The target was an excisionase-family DNA binding domain protein from Streptomyces.

Target sequence: MPARLLSIPAVAAALDVDRRTVYRFIAAGDLPVVDLRTGPGRSRVRVPAAGLDEFISRRAVVPPTVRR

Starting binder: SNEEDEEAIEAMIKILKKLYGDAGDEVRDVVDKFKGKLSNKQLANGLVDVVDLVMDGGLADSKEVKKLVEKYADNPNLKEFVKEVLEILKKKLQ

This is the structural model for those sequences.
Amino acid sequence: MPARLLSIPAVAAALDVDRRTVYRFIAAGDLPVVDLRTGPGRSRVRVPAAGLDEFISRRAVVPPTVRR
Amino acid sequence: SNEEDEEAIEAMIKILKKLYGDAGDEVRDVVDKFKGKLSNKQLANGLVDVVDLVMDGGLADSKEVKKLVEKYADNPNLKEFVKEVLEILKKKLQ
């Protein structure tokens, strides 16, 4: 399964917002992250695509069609 | 605005706490130390640059760390602020 993890610049582009805005969403706990840390000081922070999809859905003015 | 810059400072500190725990609290102390010397805009911009570096492995890359510090060569207070923040985070690595 492809995934499924997006870099911070990719999230900013997908939401069409500044990177600082993405950081605010992460800090608030509204946008989940994973850290693919490969060693000391080698954080690689990504956003799960499913988490981004849920974030968008929560903020829809006219909610998208969702199967239960 | 100054309120937006304060919110950015707090957001960056929260991110650093998520990634590096108690080192984020030490970063807050450094922010407080420099508030009389730097504007909230300068503090926020410096922290965003540090978070940018951290998010993709740059803290372990001495060339990238040096490049960030030298970005602020013309503003000694901001350069020192960024150096102190980076030093705190590097100590967390052991």

All structures and effects on binding were computed from a model of the interface, not measured.

The first round made the binder replacement S39T, which came out level with the starting design in the prediction. Neither serine nor threonine at this loop position kept any contact with the target. The starting design stayed on as the parent, the best design so far and the basis for the next round.

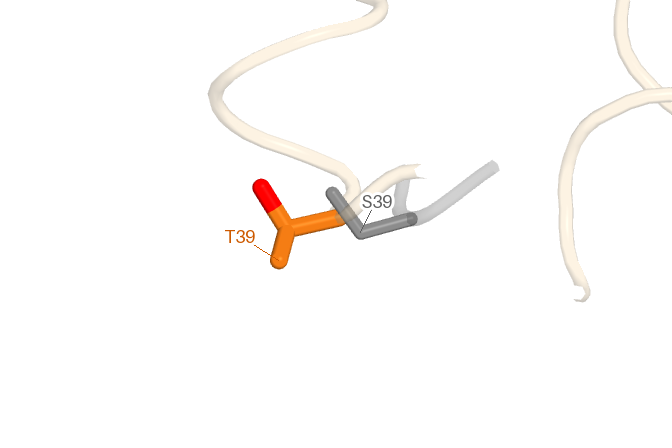
S39T, with the old side chain gray and the new one orange; target residues, blue in the close-ups, are too distant to appear here. Dashes in these pictures mark polar contacts in a single prediction; the description keeps to bonds found in a majority of the models.

Round 2 tried M55D in helix 3, and the calculation strongly disfavored it. The methionine had lain against target Y23 and V45, with a main-chain hydrogen bond to V45. Aspartate still touched V45 and formed a salt bridge with target R46, but it left Y23, while binder K14 and I15 came away from target A27. A new ion pair was apparently poor compensation for putting a charge on a hydrophobic patch.

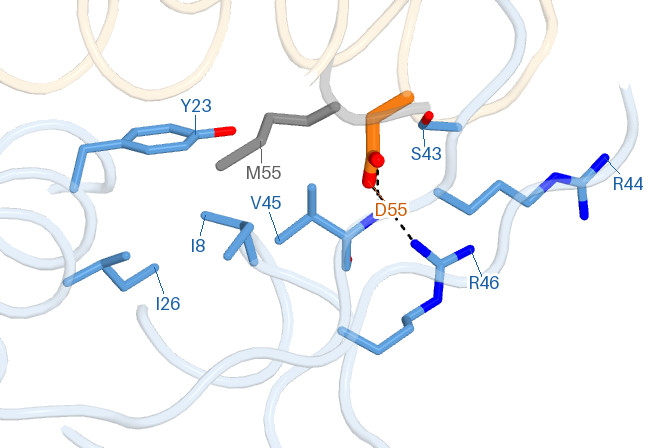
M55D among target residues including Y23, R44, V45 and R46.

L93Y, in helix 5, was predicted to be tolerated in round 3, with no advantage over the parent. Leucine had rested on P40 and G41 in a target loop, and tyrosine touched only P40. There seemed to be room for a ring here, but little for it to add.

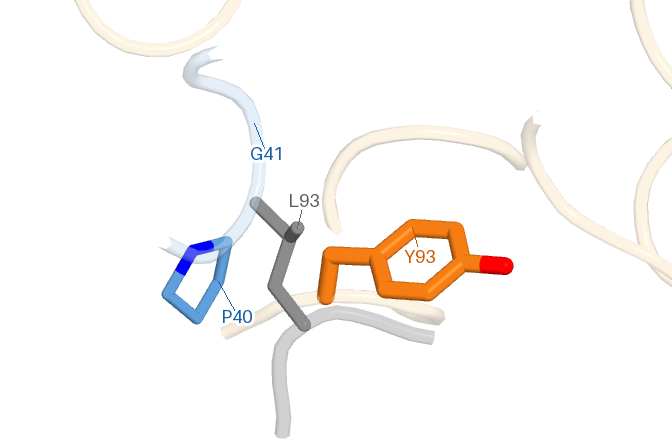
L93Y beside target P40 and G41.

Round 4 combined D52P and M55H, and came out far behind in the prediction. In the parent, D52 made a salt bridge with target R19 and a hydrogen bond to target Y23, one helical turn from M55. The variant could not be placed reliably on the target, so there were no new contacts to interpret. Proline removes the carboxylate and tends to break helices, and histidine is more polar than methionine; either could have been responsible.

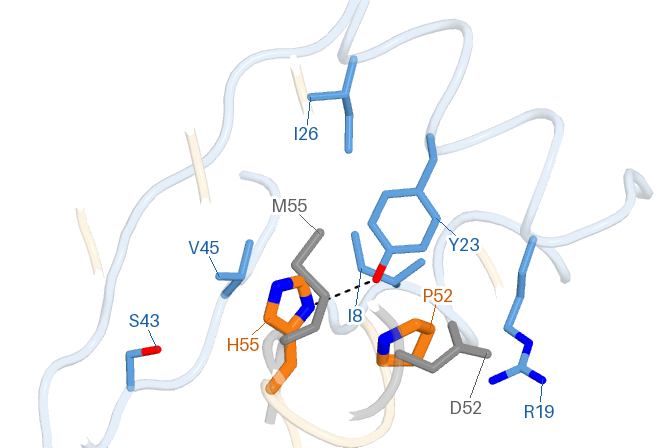
D52P and M55H, with target R19, Y23, I26 and V45 among the residues shown.

The pair M55Q and D56F, in round 5, was predicted to be severely damaging. Again the binding geometry was too uncertain to read. Glutamine put a polar amide where methionine had met target Y23 and V45, and phenylalanine removed the acid that had paired with target R46. Both were plausible costs, and their shares could not be separated.

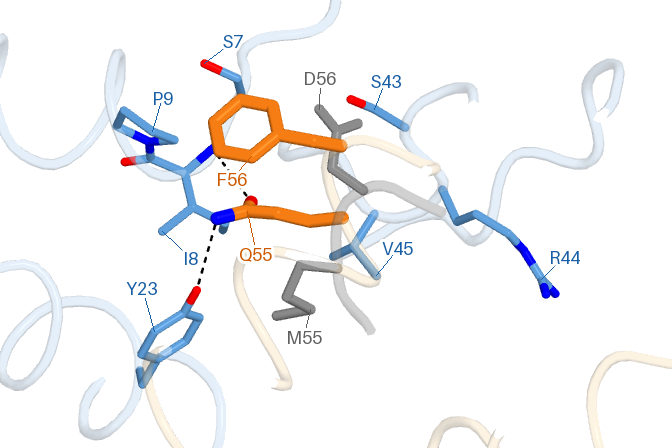
M55Q and D56F near target I8, Y23, R44 and V45.

In round 6, M55F came out ahead in the prediction and became the parent. Phenylalanine preserved the contacts with target Y23 and V45 and the main-chain bond to V45, and its backbone gained a hydrogen bond to target R46. Further off, binder L93 settled against target R37 and S43, exchanging its packing on G41 for a backbone hydrogen bond. Set beside the polar residues tried at position 55, this suggested that the patch suits a large hydrophobic side chain.

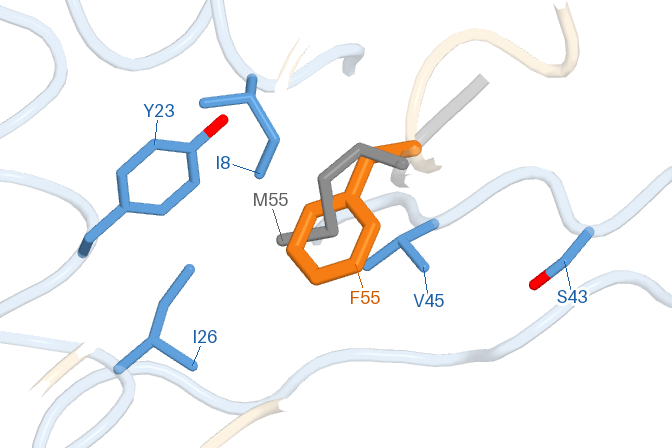
M55F with target I8, Y23, I26, S43 and V45.

Round 7 put I15F into helix 1, giving what was expected to be a much weaker binder. Isoleucine had covered Y23, I26 and A27 on the target helix. The ring kept only I26 of these and reached toward target V33 and V45, while binder L19 lost V45 and binder L93 lost its packing on target R37 and S43. The larger residue probably disturbed the fit of the whole binder, at a cost that a new salt bridge from D49 to target R19 did not cover.

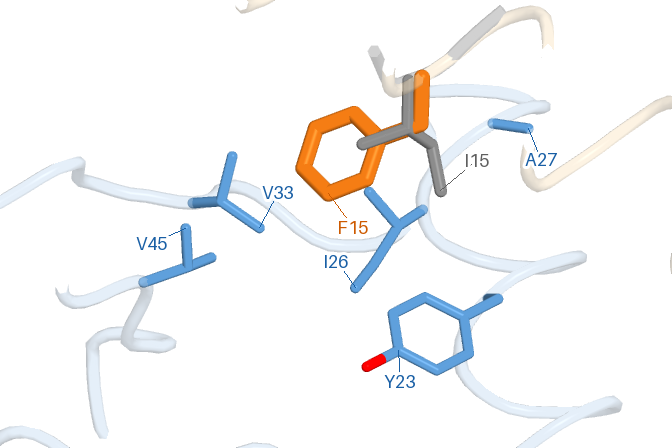
I15F amid target Y23, I26, A27, V33 and V45.

The calculation favored V48E in round 8, and this helix 3 replacement was carried forward. Valine had simply leaned on target R20, whereas glutamate kept that contact and added a salt bridge. Binder D56 also paired with target R19, although the contact of L19 with target V45 and the bond from F55 to target R46 dropped out. Glutamate likely suited the site because its methylenes can lie along an arginine while its carboxylate meets the charge.

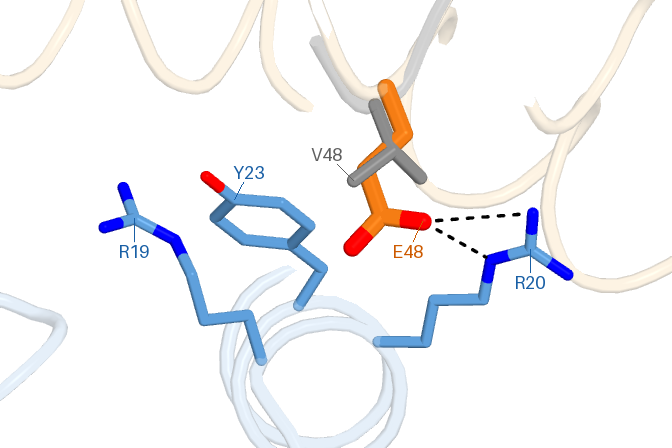
V48E facing target R19, R20 and Y23.

Y20N, in helix 1, fell behind the new parent in the prediction for round 9. The tyrosine had both touched target S43 and hydrogen-bonded to it, while asparagine only grazed target R37. Binder L93 also lost its backbone bond to target G41. Asparagine can make hydrogen bonds, but it was presumably too short to make this one.

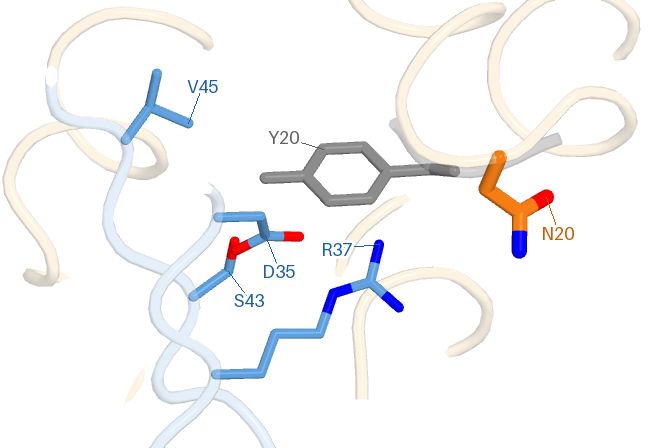
Y20N with target D35, R37, S43 and V45.

Round 10 brought L93A, which was heavily disfavored by the calculation. Leucine had been lying against target R37 and S43 with its backbone bonded to G41, and alanine was left with a glancing approach to P40 and G41. Since even the main-chain bond disappeared, the bulk of the leucine probably helped hold the end of helix 5 against the target.

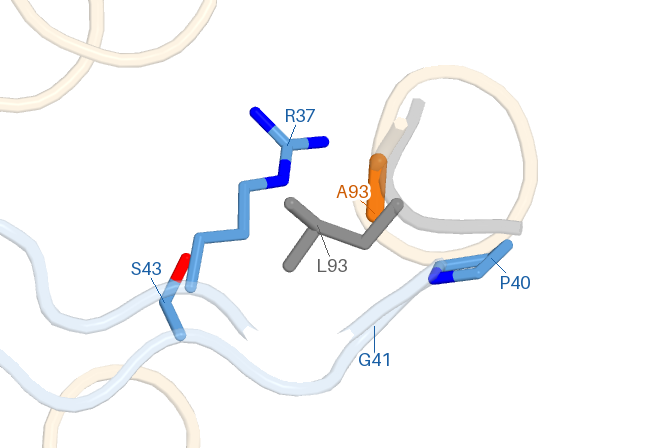
L93A alongside target R37, P40, G41 and S43.

With E48W in round 11, the design was expected to bind far more weakly. Tryptophan spread over target R19, R20 and Y23, but gave up the glutamate's salt bridge to R20. The bridges from binder D5 to target R20 and from binder D56 to target R19 went too. On this arginine-rich helix, matching the charge appeared to matter more than covering the surface.

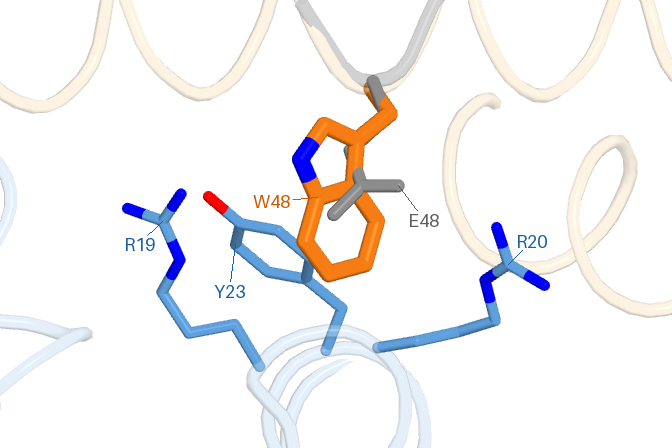
E48W against target R19, R20 and Y23.

Round 12 tested A60L in the loop after helix 3; it made no appreciable difference to the prediction and was not kept. Alanine had touched target G41 and R42 and shared a backbone hydrogen bond with G41. Leucine retained only the packing against G41, and the contacts did not explain why those losses cost so little.

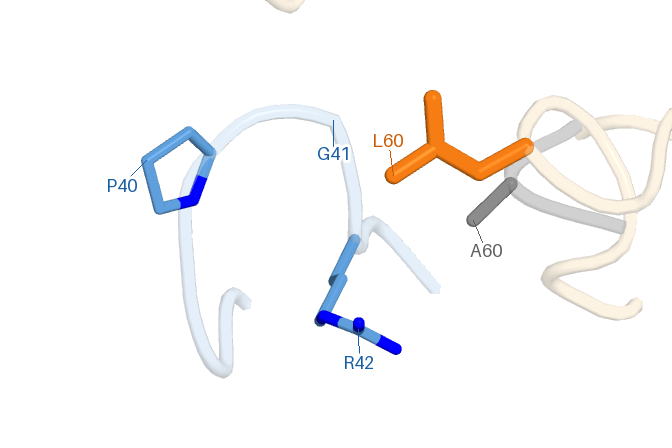
A60L next to target P40, G41 and R42.

A8Q in helix 1 and V54Y in helix 3 came together in round 13 and were predicted to be highly damaging. Locally little changed: position 8 still touched target R20, and position 54 still only brushed target S43. Elsewhere, binder L19 reached target V33, binder Y20 bonded to target D35, and L93 lost its backbone bond to target G41. The added bulk may have shifted the binder, but neither replacement could be blamed alone.

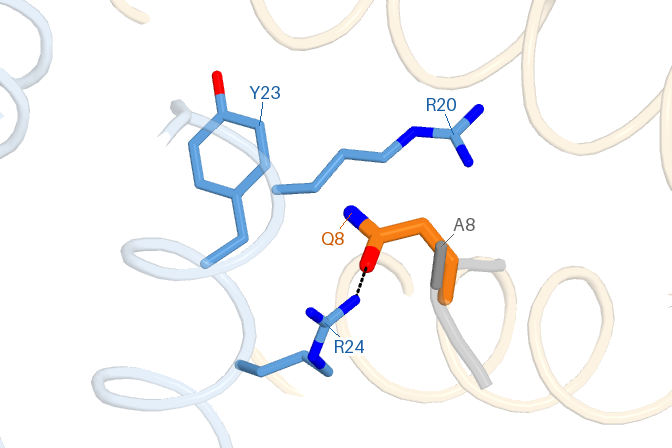
A8Q with target R20, Y23 and R24.

Round 14 made the single replacement A8R, which the calculation disfavored. Like alanine, the arginine touched target R20, but it brought a positive charge up to it, and binder D5 and N45 lost their salt bridge and hydrogen bond to that residue. Repulsion and the loss of these partners likely outweighed the contacts regained with target Y23, V45 and R46.

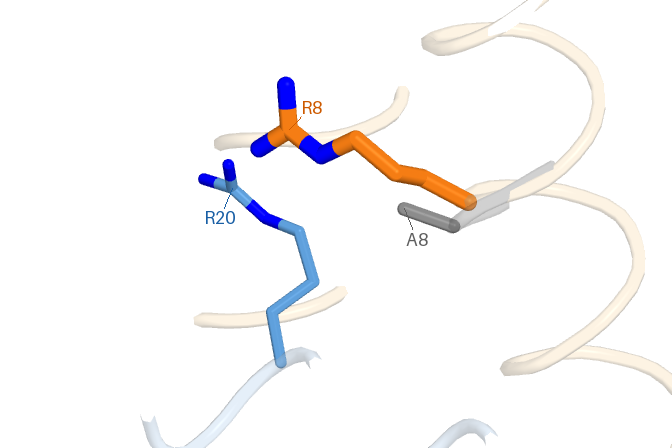
A8R beside target R20.

P76D, in round 15, was predicted to be neutral, and the parent stood. This helix 5 position had no lasting contact with the target as either proline or aspartate, so the added acid found no arginine there to pair with.

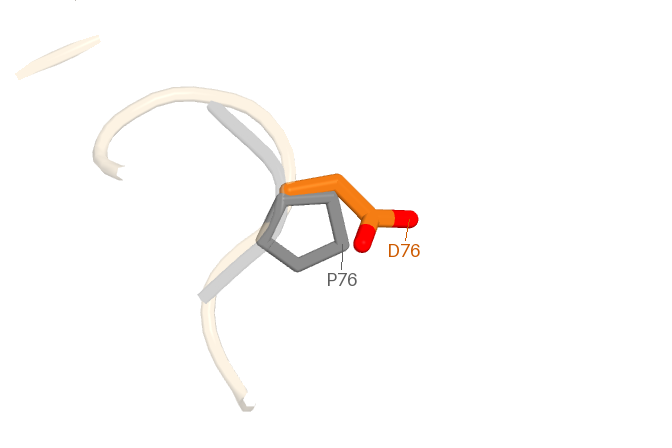
P76D, with no target residue near enough to be shown.

In round 16, Y20H came out behind in the prediction. Histidine merely skimmed target D35 and S43, without the tyrosine's packing or hydrogen bond at S43. A smaller polar ring seemed unable to span the distance.

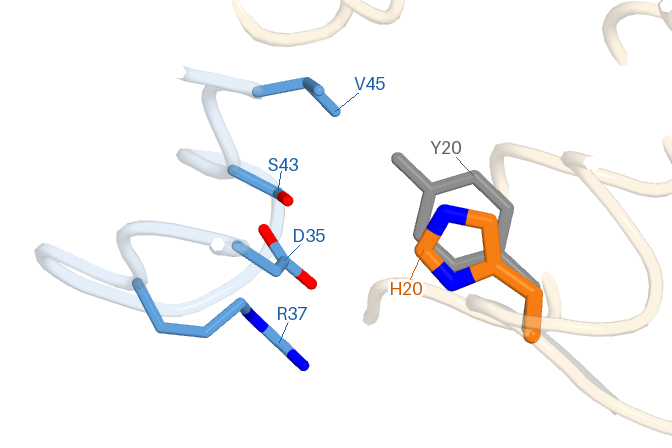
Y20H near target D35, R37, S43 and V45.

Y20I followed in round 17 and was also expected to give a weaker binder. Isoleucine made no persistent contact with the target, although neighbouring binder L19 recovered target V45. Asparagine, histidine and isoleucine differ in chemistry but are all shorter than tyrosine, which pointed to reach as the common problem.

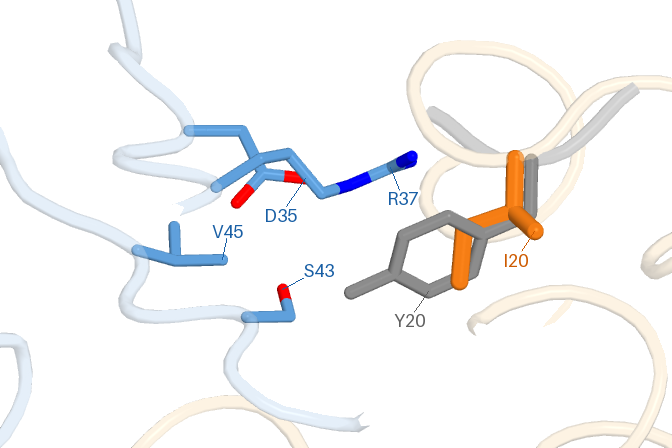
Y20I shown with target D35, R37, S43 and V45.

Round 18 paired M12L in helix 1 with G57R in the loop after helix 3, a combination that was predicted to be advantageous and became the parent. Leucine took over the methionine's contact with target Y23. Glycine had only hovered near target G41, S43 and R44, whereas R57 made a main-chain hydrogen bond with S43. Binder L19 regained target V45, and the backbones of F55 and D56 bonded to target R46, while Y20 lost its hydrogen bond to target S43 and D56 its salt bridge to target R19. Replacing glycine may have steadied the loop, since the new bond did not use the arginine's charge, but neither replacement was tested alone.

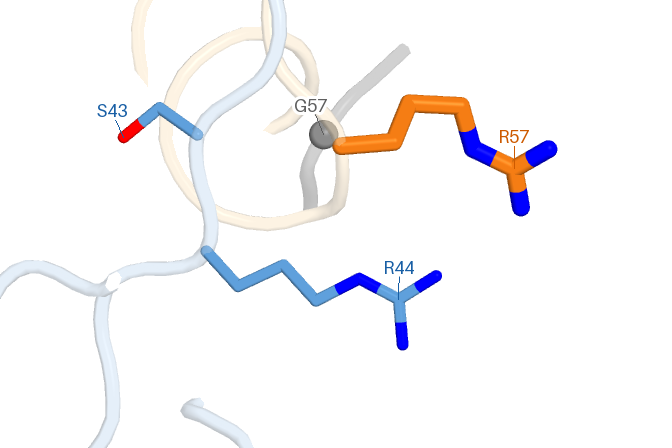
G57R beside target S43 and R44.

In round 19, A8G and L12T together were disfavored by the calculation. Glycine scarcely reached target R20, where alanine had sat against it, and threonine lost the leucine's contact with target Y23; binder A11 did pick up target R24. Both replacements remove nonpolar surface and are poorer helix formers, so either could have loosened helix 1.

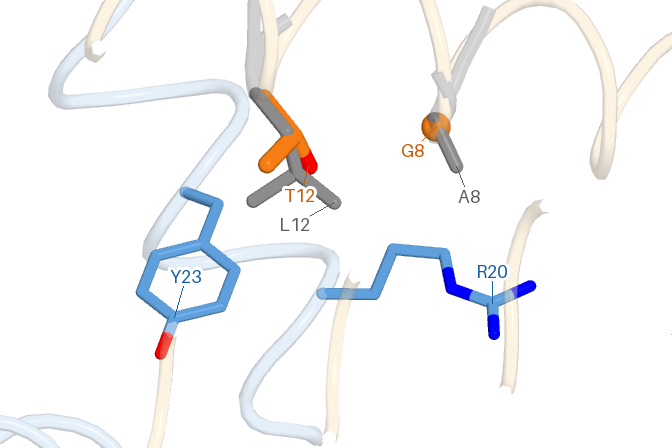
A8G and L12T with target R20 and Y23.

The best design overall was therefore the one from round 18, carrying M12L, V48E, M55F and G57R. It was expected to be a much stronger binder than the starting design.

Final binder: SNEEDEEAIEALIKILKKLYGDAGDEVRDVVDKFKGKLSNKQLANGLEDVVDLVFDRGLADSKEVKKLVEKYADNPNLKEFVKEVLEILKKKLQ

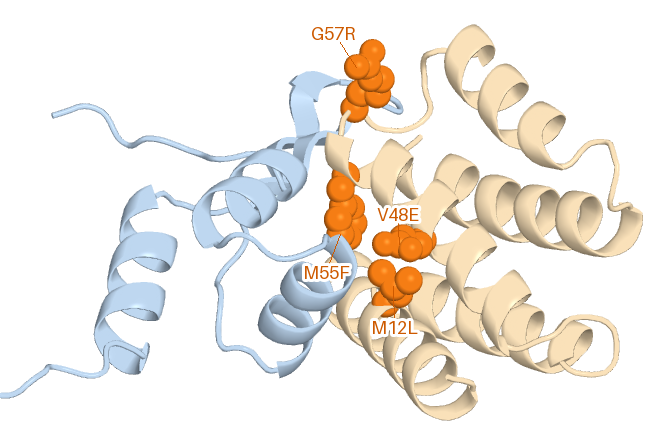
The final complex, with the target pale blue, the binder pale orange and the side chains that differ from the start as orange spheres.

Taken together, the predictions favored a binder that covered target Y23, I26, A27 and V45 with well-fitted hydrophobic side chains: phenylalanine at 55 and isoleucine at 15, supported by L12, L19 and V51. Beside that patch they favored acids facing the target's arginines, with E48 and D5 at R20 and D52 at R19, and a small alanine at position 8. Along target G41 to R46, the modelled interface relied largely on hydrogen bonds from the backbone of binder residues 55 to 60, together with the bulk of leucine at 93. Tyrosine was preferred at binder position 20 over every shorter residue tried, although its hydrogen bond was absent from the final design.

The calculations argued against a charged or polar residue at 55, a large ring at 15 or 48, a positive charge next to target R20, and trimming the side chain at 20 or 93. Replacements away from the interface, at 39 and 76, brought no predicted gain.